# Designing a minibinder against a transcriptional regulator

The target is a transcriptional regulator, or possibly one domain of it.

Target sequence: MTTIPDHAHPADPVPNAAPRGYAGHKDDHLSRLHKVEGQVRGITRMVGEDRYCIDVLTQISAVTHALQEVALGLLDDHVRHCVHGAVRADEAEGDAKLDELTLALRRTLRL

Starting binder sequence: MPRRTDEESLREFMREQERRNERNVRLFAEVAEELKEIARELEEEGGEDKKRIAKRLEIIAELLEELARQLA

Predicted starting complex, target first:
Amino acid sequence: MTTIPDHAHPADPVPNAAPRGYAGHKDDHLSRLHKVEGQVRGITRMVGEDRYCIDVLTQISAVTHALQEVALGLLDDHVRHCVHGAVRADEAEGDAKLDELTLALRRTLRL
Amino acid sequence: MPRRTDEESLREFMREQERRNERNVRLFAEVAEELKEIARELEEEGGEDKKRIAKRLEIIAELLEELARQLA
């Protein structure tokens, strides 16, 4: 529930750029995620080979931080998108976008 | 590379964690500052609608700063 869902728009008649929040950075996010997939497979192999525990932990930490970078980039893209949209939208639509963002952030913060 | 791996590896691991956390914290702070700047511009433009949005943006910026503190 920590995702910032704009996915209510997949059937929206908005032009092909409906999820504009991170569309300009999508290839970068995918590239990072593909690298993470490879790293996880490598960790699986290391555990199967009974590799030294600290070496495995080091690789797990690297993957965790790579995922954190992706998550922060997606959040940053989404926040910028919501704010720019809210400033340009009519009052009701802008308020709804900001309400959705606020709720997502409060859930992430364990409030 | 396996020599003296325990303590030196943990120390390098902890240093790398610190650097990554600092980068993430800076990113959140940067976004929060951008939101505050937009809020100031909206207040200068005036109008009740703009001031209401500006107030909302300030709250969001504070939430981002809190999230950054939790990640650090």
């Amino acid at each position: 529930m920590t995702t910032i869902p704009d996915h209510a728009h997949p059937a929206d008649p908005v032009p092909n750029a409906a999820p504009r929040g991170y569309a300009g950075h999508k290839d970068d996010h995918l590239s990072r995620l593909h690298k993470v997939e490879g790293q996880v497979r490598g960790i699986t192999r290391m555990v199967g080979e009974d590799r030294y525990c600290i070496d495995v932990l080091t690789q797990i930490s690297a993957v965790t931080h790579a995922l954190q970078e992706v998550a922060l980039g997606l959040l940053d893209d989404h926040v910028r998108h919501c704010v720019h949209g809210a400033v340009r939208a009519d009052e009701a639509e802008g308020d709804a976008k900001l309400d959705e963002l606020t709720l997502a952030l409060r859930r992430t913060l364990r409030l | 590379m396996p020599r003296r791996t325990d303590e030196e590896s943990l120390r390098e691991f902890m240093r790398e964690q610190e650097r990554r956390n600092e980068r993430n914290v800076r990113l959140f702070a940067e976004v929060a500052e951008e939101l505050k700047e937009i809020a100031r511009e909206l207040e200068e433009e005036g109008g009740e609608d703009k001031k209401r949005i500006a107030k909302r943006l300030e709250i969001i910026a504070e939430l981002l700063e809190e999230l950054a503190r939790q990640l650090a």

All structures and binding effects here are model predictions, and experiments might show something different.

## 1. Binder position 20

Does mutating Arg20 to Asn help or harm predicted binding?

Neither, really. With either side chain at this first-helix position, the model cannot place the binder reliably on the target, so there are no contacts to interpret. The starting design remains the template, the best design so far on which each step builds.

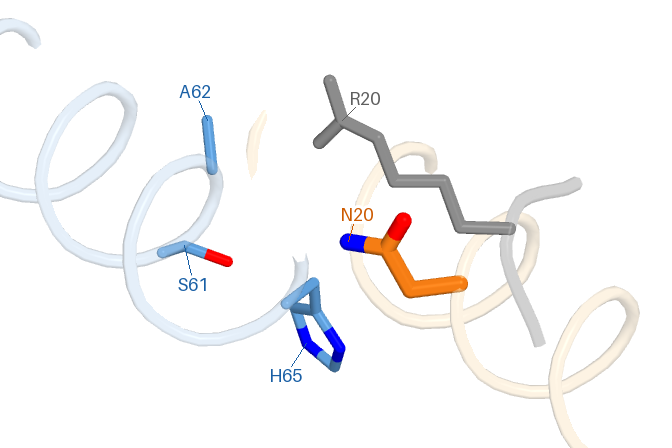
Arg20 to Asn near target Ser61, Ala62 and His65, with the old side chain gray, the new one orange and the target's residues blue. The close-ups each come from a single predicted structure, whose polar contacts are dashed; a bond that most other predictions lack is treated as absent in the text.

## 2. Binder positions 31, 49 and 53

How does predicted binding shift, if at all, with Val31 to Ala, Asp49 to Asn and Ile53 to Val?

It hardly shifts. Trimming a hydrophobic side chain on each helix and removing a charge leaves the binder's placement uncertain. The template stays.

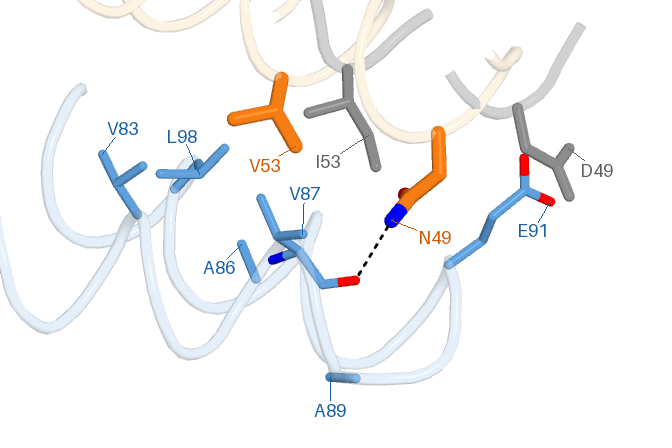
Ile53 to Val and Asp49 to Asn, with target Val83, Val87, Glu91 and Leu98.

## 3. Binder positions 20, 29 and 53

Which way does predicted affinity move with Arg20 to Gly, Ala29 to Leu and Ile53 to Leu?

Sharply upward, and this becomes the template. The binder now takes a well-defined position. Leu53, on its second helix, nestles against target Val87, Gly94 and Asp95. Gly20 only grazes target His65, and Leu29 makes no lasting contact.

Leucine may fill the space beside the target's glycine better than isoleucine, which branches nearer the backbone. Removing the bulky arginine could also help, and this step cannot separate the three mutations.

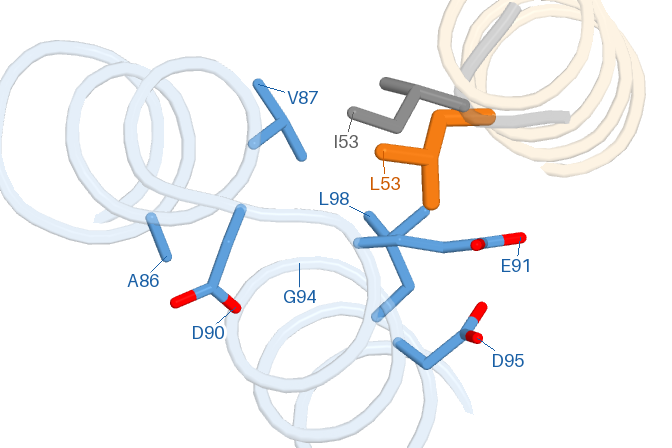
Ile53 to Leu, with target Val87, Gly94, Asp95 and Leu98.

## 4. Binder positions 16 and 34

With Glu16 to Val and Glu34 to His, is the binder expected to keep, gain or lose binding?

It is likely to gain, and both mutations enter the template. Val16 lies against target Thr58, Ser61 and Ala62 as the glutamate did, but gives up hydrogen bonds to target His65 and the Ala62 backbone. Where Glu34 rested on target Val79, His34 hydrogen-bonds to target Asp76 and leans on Arg80. Elsewhere, binder Arg4 loses its salt bridge to target Asp55.

Valine plausibly suits a patch of small, uncharged residues, and histidine avoids setting one acid near another. Either or both could explain the gain.

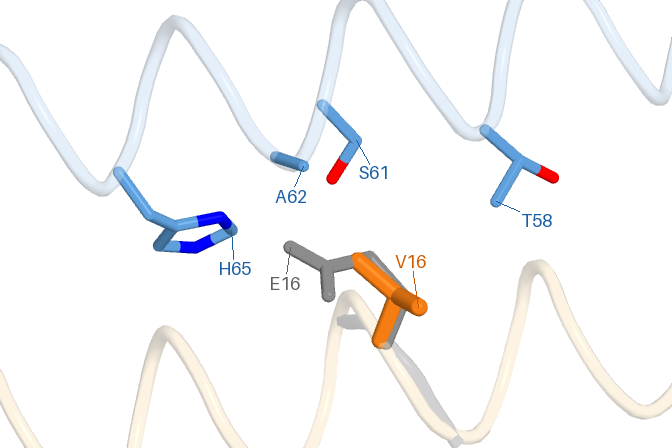
Glu16 to Val, with target Thr58, Ser61, Ala62 and His65.

## 5. Binder position 24

Does Asn24 to Leu cost anything in predicted binding?

No, it gains binding, and Leu24 joins the template. The asparagine hydrogen-bonded to target Gln68 and touched Leu72, whereas leucine settles against target His65, Gln68 and Glu69. Even polar side chains offer nonpolar surface along their stems, and covering it here appears to be worth more than the hydrogen bond.

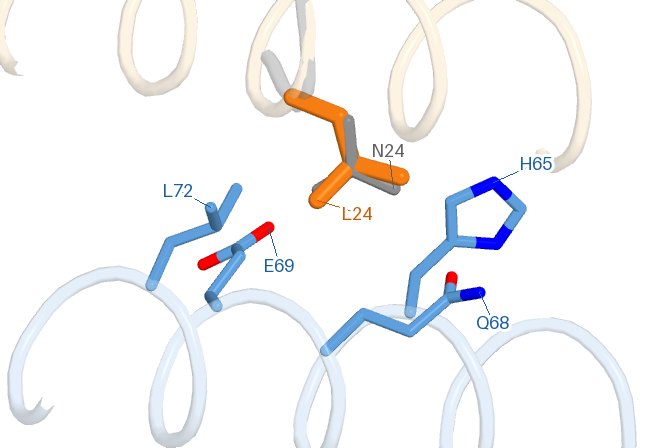
Asn24 to Leu, with target His65, Gln68, Glu69 and Leu72.

## 6. Binder position 30

True or false: compared with the template, Glu30 to Lys changes predicted binding very little.

True. The glutamate only brushed target Asp76, and lysine forms a salt bridge with it. An exposed ion pair competes with water, which may be why it earns so little. The template keeps Glu30.

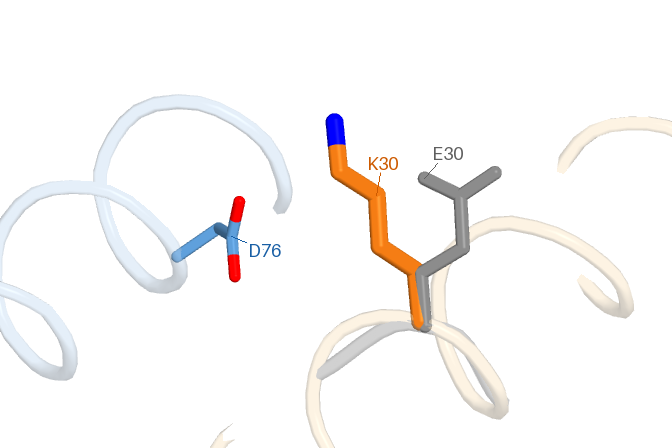
Glu30 to Lys, with target Asp76.

## 7. Binder position 59

Is Ile59 to Arg predicted to help or harm binding?

Neither, to speak of. At this second-helix position, neither side chain stays in touch with the target, which probably explains why so different a residue is tolerated. The template is unchanged.

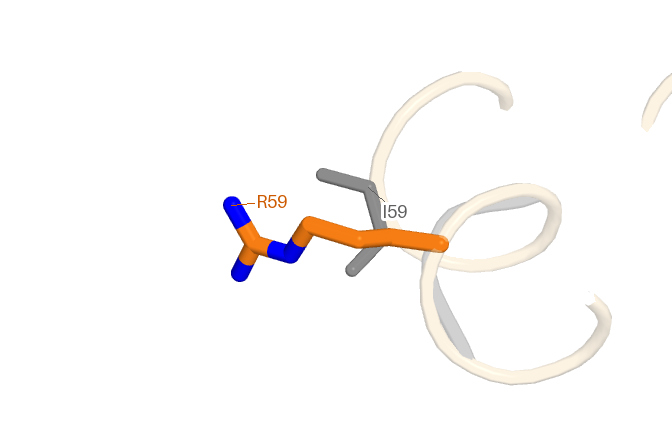
Ile59 to Arg, with no target residue close enough to be drawn.

## 8. Binder positions 25, 31 and 36

What shift in binding is predicted for Val25 to Ala, Val31 to Ile and Lys36 to Arg?

Essentially none. Positions 25 and 36 stay clear of the target. Ile31 keeps valine's contact with target Asp76 and also reaches Leu72 and Leu75, but the wider contact brings no evident benefit in this combination. None is carried forward.

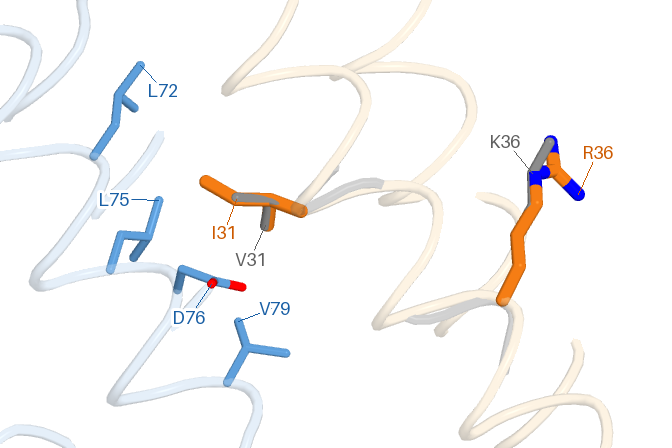
Val31 to Ile and Lys36 to Arg, with target Leu72, Leu75, Asp76 and Val79.

## 9. Binder positions 23, 24 and 67

In which direction do Arg23 to His, Leu24 to Phe and Leu67 to Met move the computed affinity?

Steeply downward, so the template stands. His23 stays against target Glu69 and adds a hydrogen bond, while Met67 preserves the contact with target Leu111. Phe24, however, leaves target His65 and Glu69 to lie on Gln68 and Leu72. Binder Asn21 loses a hydrogen bond to target His65, and binder Phe28 leaves target Leu109, although binder Leu10 gains contact with target Ile54.

The rigid ring may fit poorly and displace its neighbors, but the other mutations could contribute.

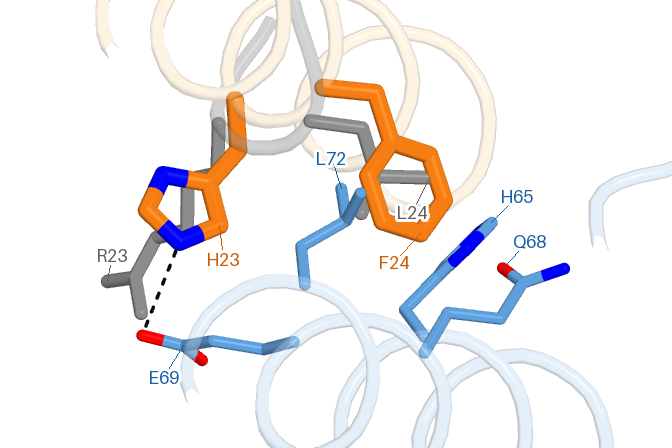
Leu24 to Phe and Arg23 to His, with target His65, Gln68, Glu69 and Leu72.

## 10. Binder positions 24, 31 and 52

Should we expect Leu24 to Arg, Val31 to Asn and Arg52 to His to keep, gain or lose binding?

Expect a large loss, which leaves the template as it is. Arg24 hydrogen-bonds to target Gln68 but abandons His65 and Glu69. Asn31 stays on target Asp76 and bonds to its backbone. His52 replaces arginine's salt bridges to target Glu91 and Asp95 with a hydrogen bond to Asp95, while still touching Glu91. Binder Asn21 and Leu67 also lose contacts.

New hydrogen bonds, including others from binder Gln17 and Arg56, apparently cannot repay the lost packing and charge pairing. No single mutation can be blamed.

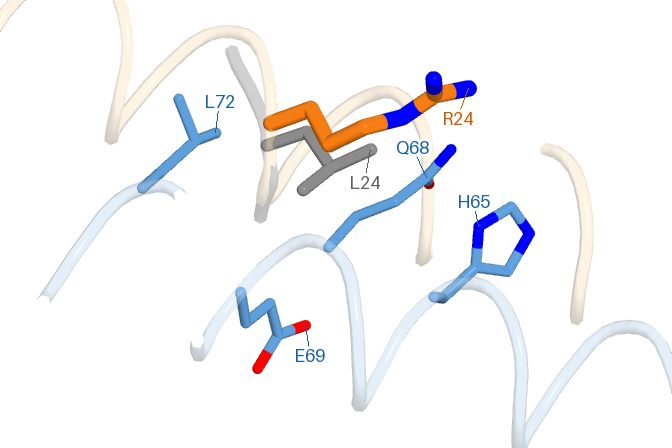
Leu24 to Arg, with target His65, Gln68, Glu69 and Leu72.

## 11. Binder position 45

Is there a predicted cost to Glu45 to Trp?

No, binding holds. The salt bridge to target Arg88 gives way to tryptophan lying against the same arginine. Aromatic rings pair well with arginine, so one interaction may be standing in for the other. The template retains Glu45.

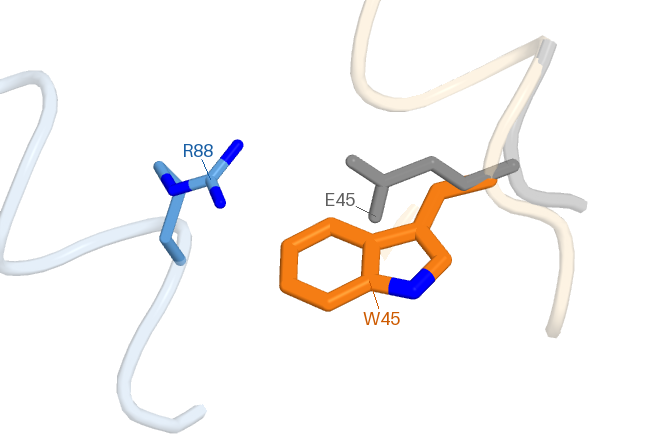
Glu45 to Trp, with target Arg88.

## 12. Binder position 38

True or false: Ile38 to Asn makes little difference to predicted binding.

False; it deteriorates greatly, and the template keeps Ile38. Isoleucine sat against target His84, while asparagine merely skims target Val79. Binder Glu41 also loses its hydrogen bond to target His84, and binder Lys50 loses its bonds to the backbone of target Val87 and Arg88. This hydrophobic contact seems to steady the polar interactions around it.

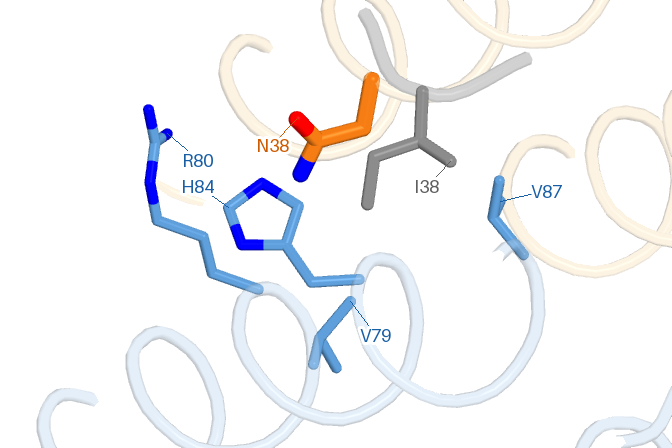
Ile38 to Asn, with target Val79, Arg80, His84 and Val87.

## 13. Binder positions 30, 31 and 60

Taken together, do Glu30 to Lys, Val31 to Ile and Ile60 to Val help or harm predicted binding?

Neither, really. Lys30 again pairs with target Asp76, and Ile31 extends to target Leu72. The shorter Val60 lets go of target Leu98 but holds Leu101, which binder Leu35 now touches too. Small gains and losses may cancel, or each may matter little. The template stays.

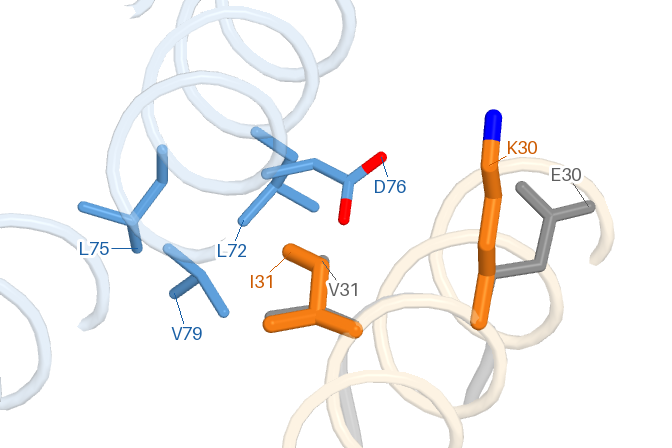
Val31 to Ile and Glu30 to Lys, with target Leu72, Leu75, Asp76 and Val79.

## 14. Binder positions 6 and 17

Does modelled binding shift with Asp6 to Ile and Gln17 to Leu?

It shifts far downward, and neither is kept. Asp6 rested on target Tyr52, whereas isoleucine hardly reaches Tyr52 or Ile54. Leu17 cannot make glutamine's hydrogen bond to target Ser61 and only brushes Ser61 and His65. Binder Leu24, Phe28 and His34 lose contacts as well, despite some new packing elsewhere.

Adding hydrophobic residues is not enough: these two seem to surrender useful contacts without finding a snug fit, though their separate effects are unknown.

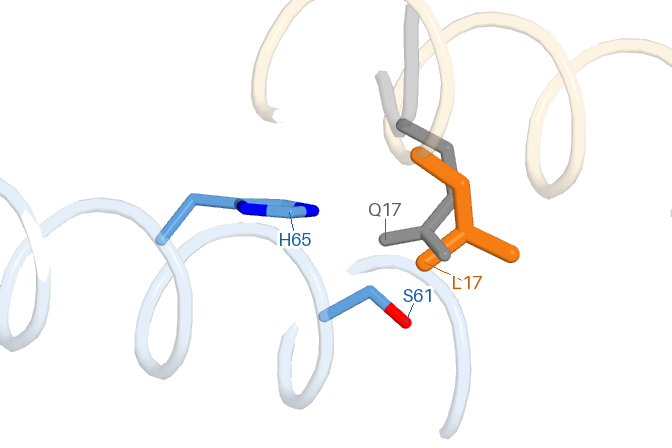
Gln17 to Leu, with target Ser61 and His65.

## 15. Binder positions 41 and 56

Where does predicted affinity go with Glu41 to Asn and Arg56 to Val?

A long way down, so the template stands. Glu41 hydrogen-bonded to target His84 and formed a salt bridge with Arg88, but asparagine holds neither. Arg56 paired with target Asp95 and Asp99 and lay along Leu98, while valine only grazes Leu98 and Thr102. Binder His34, Ile38 and Leu42 lose contacts too.

Both mutations remove reach and complementary charge, so either could account for the drop.

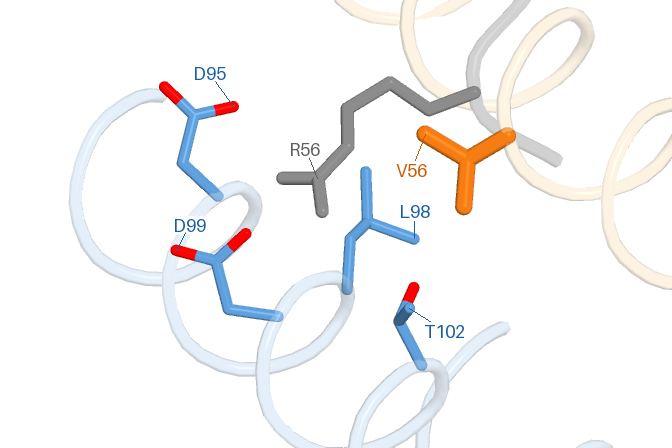
Arg56 to Val, with target Asp95, Leu98, Asp99 and Thr102.

## 16. Binder positions 10, 21 and 24

Is a variant with Leu10 to Glu, Asn21 to His and Leu24 to Phe expected to keep, gain or lose binding?

It is likely to lose a great deal, and the template is retained. Position 10 touches the target only faintly either way. His21 forfeits asparagine's hydrogen bonding to target His65. As in step 9, Phe24 moves onto target Gln68 and Leu72, and binder Phe28 leaves target Leu109. Binder Leu67 also leaves target Leu111.

The repeated pattern casts suspicion on Phe24, although it is never tested alone.

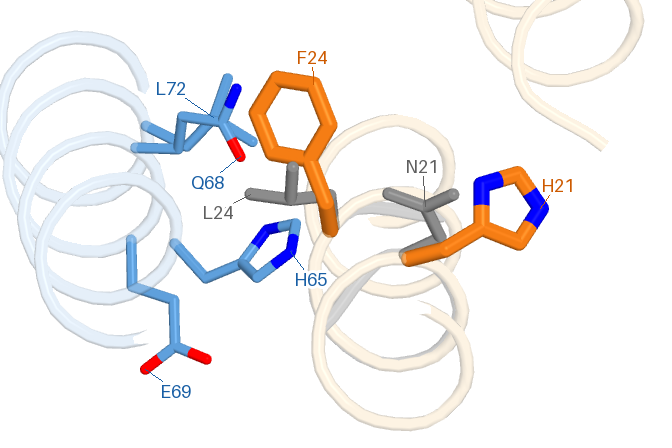
Leu24 to Phe and Asn21 to His, with target His65, Gln68, Glu69 and Leu72.

## 17. Binder position 35

Does Leu35 to Phe carry a cost in computed binding?

Yes, a heavy one, and Leu35 stays in the template. Phenylalanine keeps leucine's contact with target Val79 and adds Asp76, while binder Leu57 and Leu63 gain packing. But binder Ile38 leaves target His84, and binder Glu41 loses both His84 and Arg88. The larger ring probably wedges this end of the first helix away from its partners.

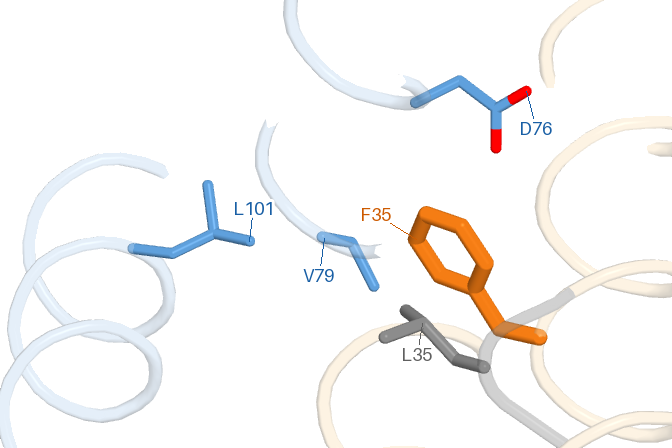
Leu35 to Phe, with target Asp76, Val79 and Leu101.

## 18. Binder positions 10, 49 and 60

True or false: Leu10 to Ala, Asp49 to Gly and Ile60 to Val leave predicted binding about the same.

True. Ala10, like leucine, only skims target Ile54. Gly49 removes a negative charge close to target Glu91, but binder Lys50 loses its bonds to the target backbone. Val60 again gives up target Leu98 as binder Leu35 picks up Leu101. Any relief from repulsion may be offset by the lost contacts. The template is unchanged.

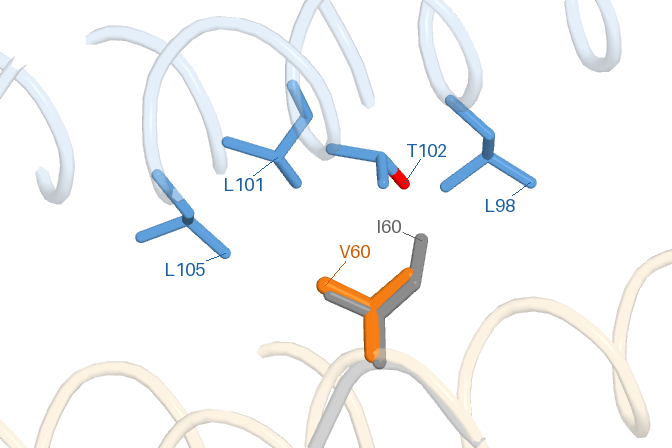
Ile60 to Val, with target Leu98, Leu101, Thr102 and Leu105.

## What this target wants from a binder

The best design is the template from step 5, with a confidently modelled interface and far better predicted binding than the start. It carries Glu16 to Val, Arg20 to Gly, Asn24 to Leu, Ala29 to Leu, Glu34 to His and Ile53 to Leu.

Final binder sequence: MPRRTDEESLREFMRVQERGNERLVRLFLEVAEHLKEIARELEEEGGEDKKRLAKRLEIIAELLEELARQLA

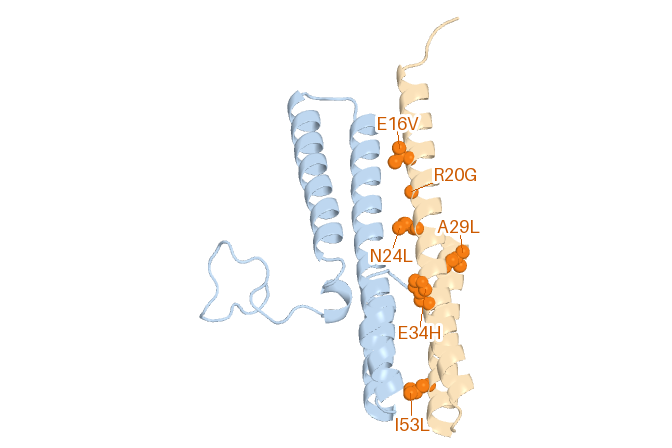
The final complex, with the target pale blue, the binder pale orange and the side chains that differ from the start as orange spheres.

The predictions favor medium-sized aliphatic side chains on the binder's first helix: Leu24 against target His65, Gln68 and Glu69, Leu35 on target Val79, and Ile38 on target His84. These have the clearest support, each from a single mutation. Binder Val16, His34 and Leu53 also look well suited, but arrive in combinations.

With the same caveat, the predictions favor keeping the binder's polar partners: Gln17 for target Ser61, Asn21 for target His65, Glu41 for target His84 and Arg88, and Arg52 and Arg56 for the target's acidic Glu91, Asp95 and Asp99.

They argue against an aromatic ring at binder position 35 and probably 24, against small polar residues in place of Leu24 or Ile38, and against shortening the charged side chains at 41, 52 and 56. Binder positions 30, 45 and 59 tolerate the changes tried, but an extra contact or salt bridge does not by itself improve predicted binding.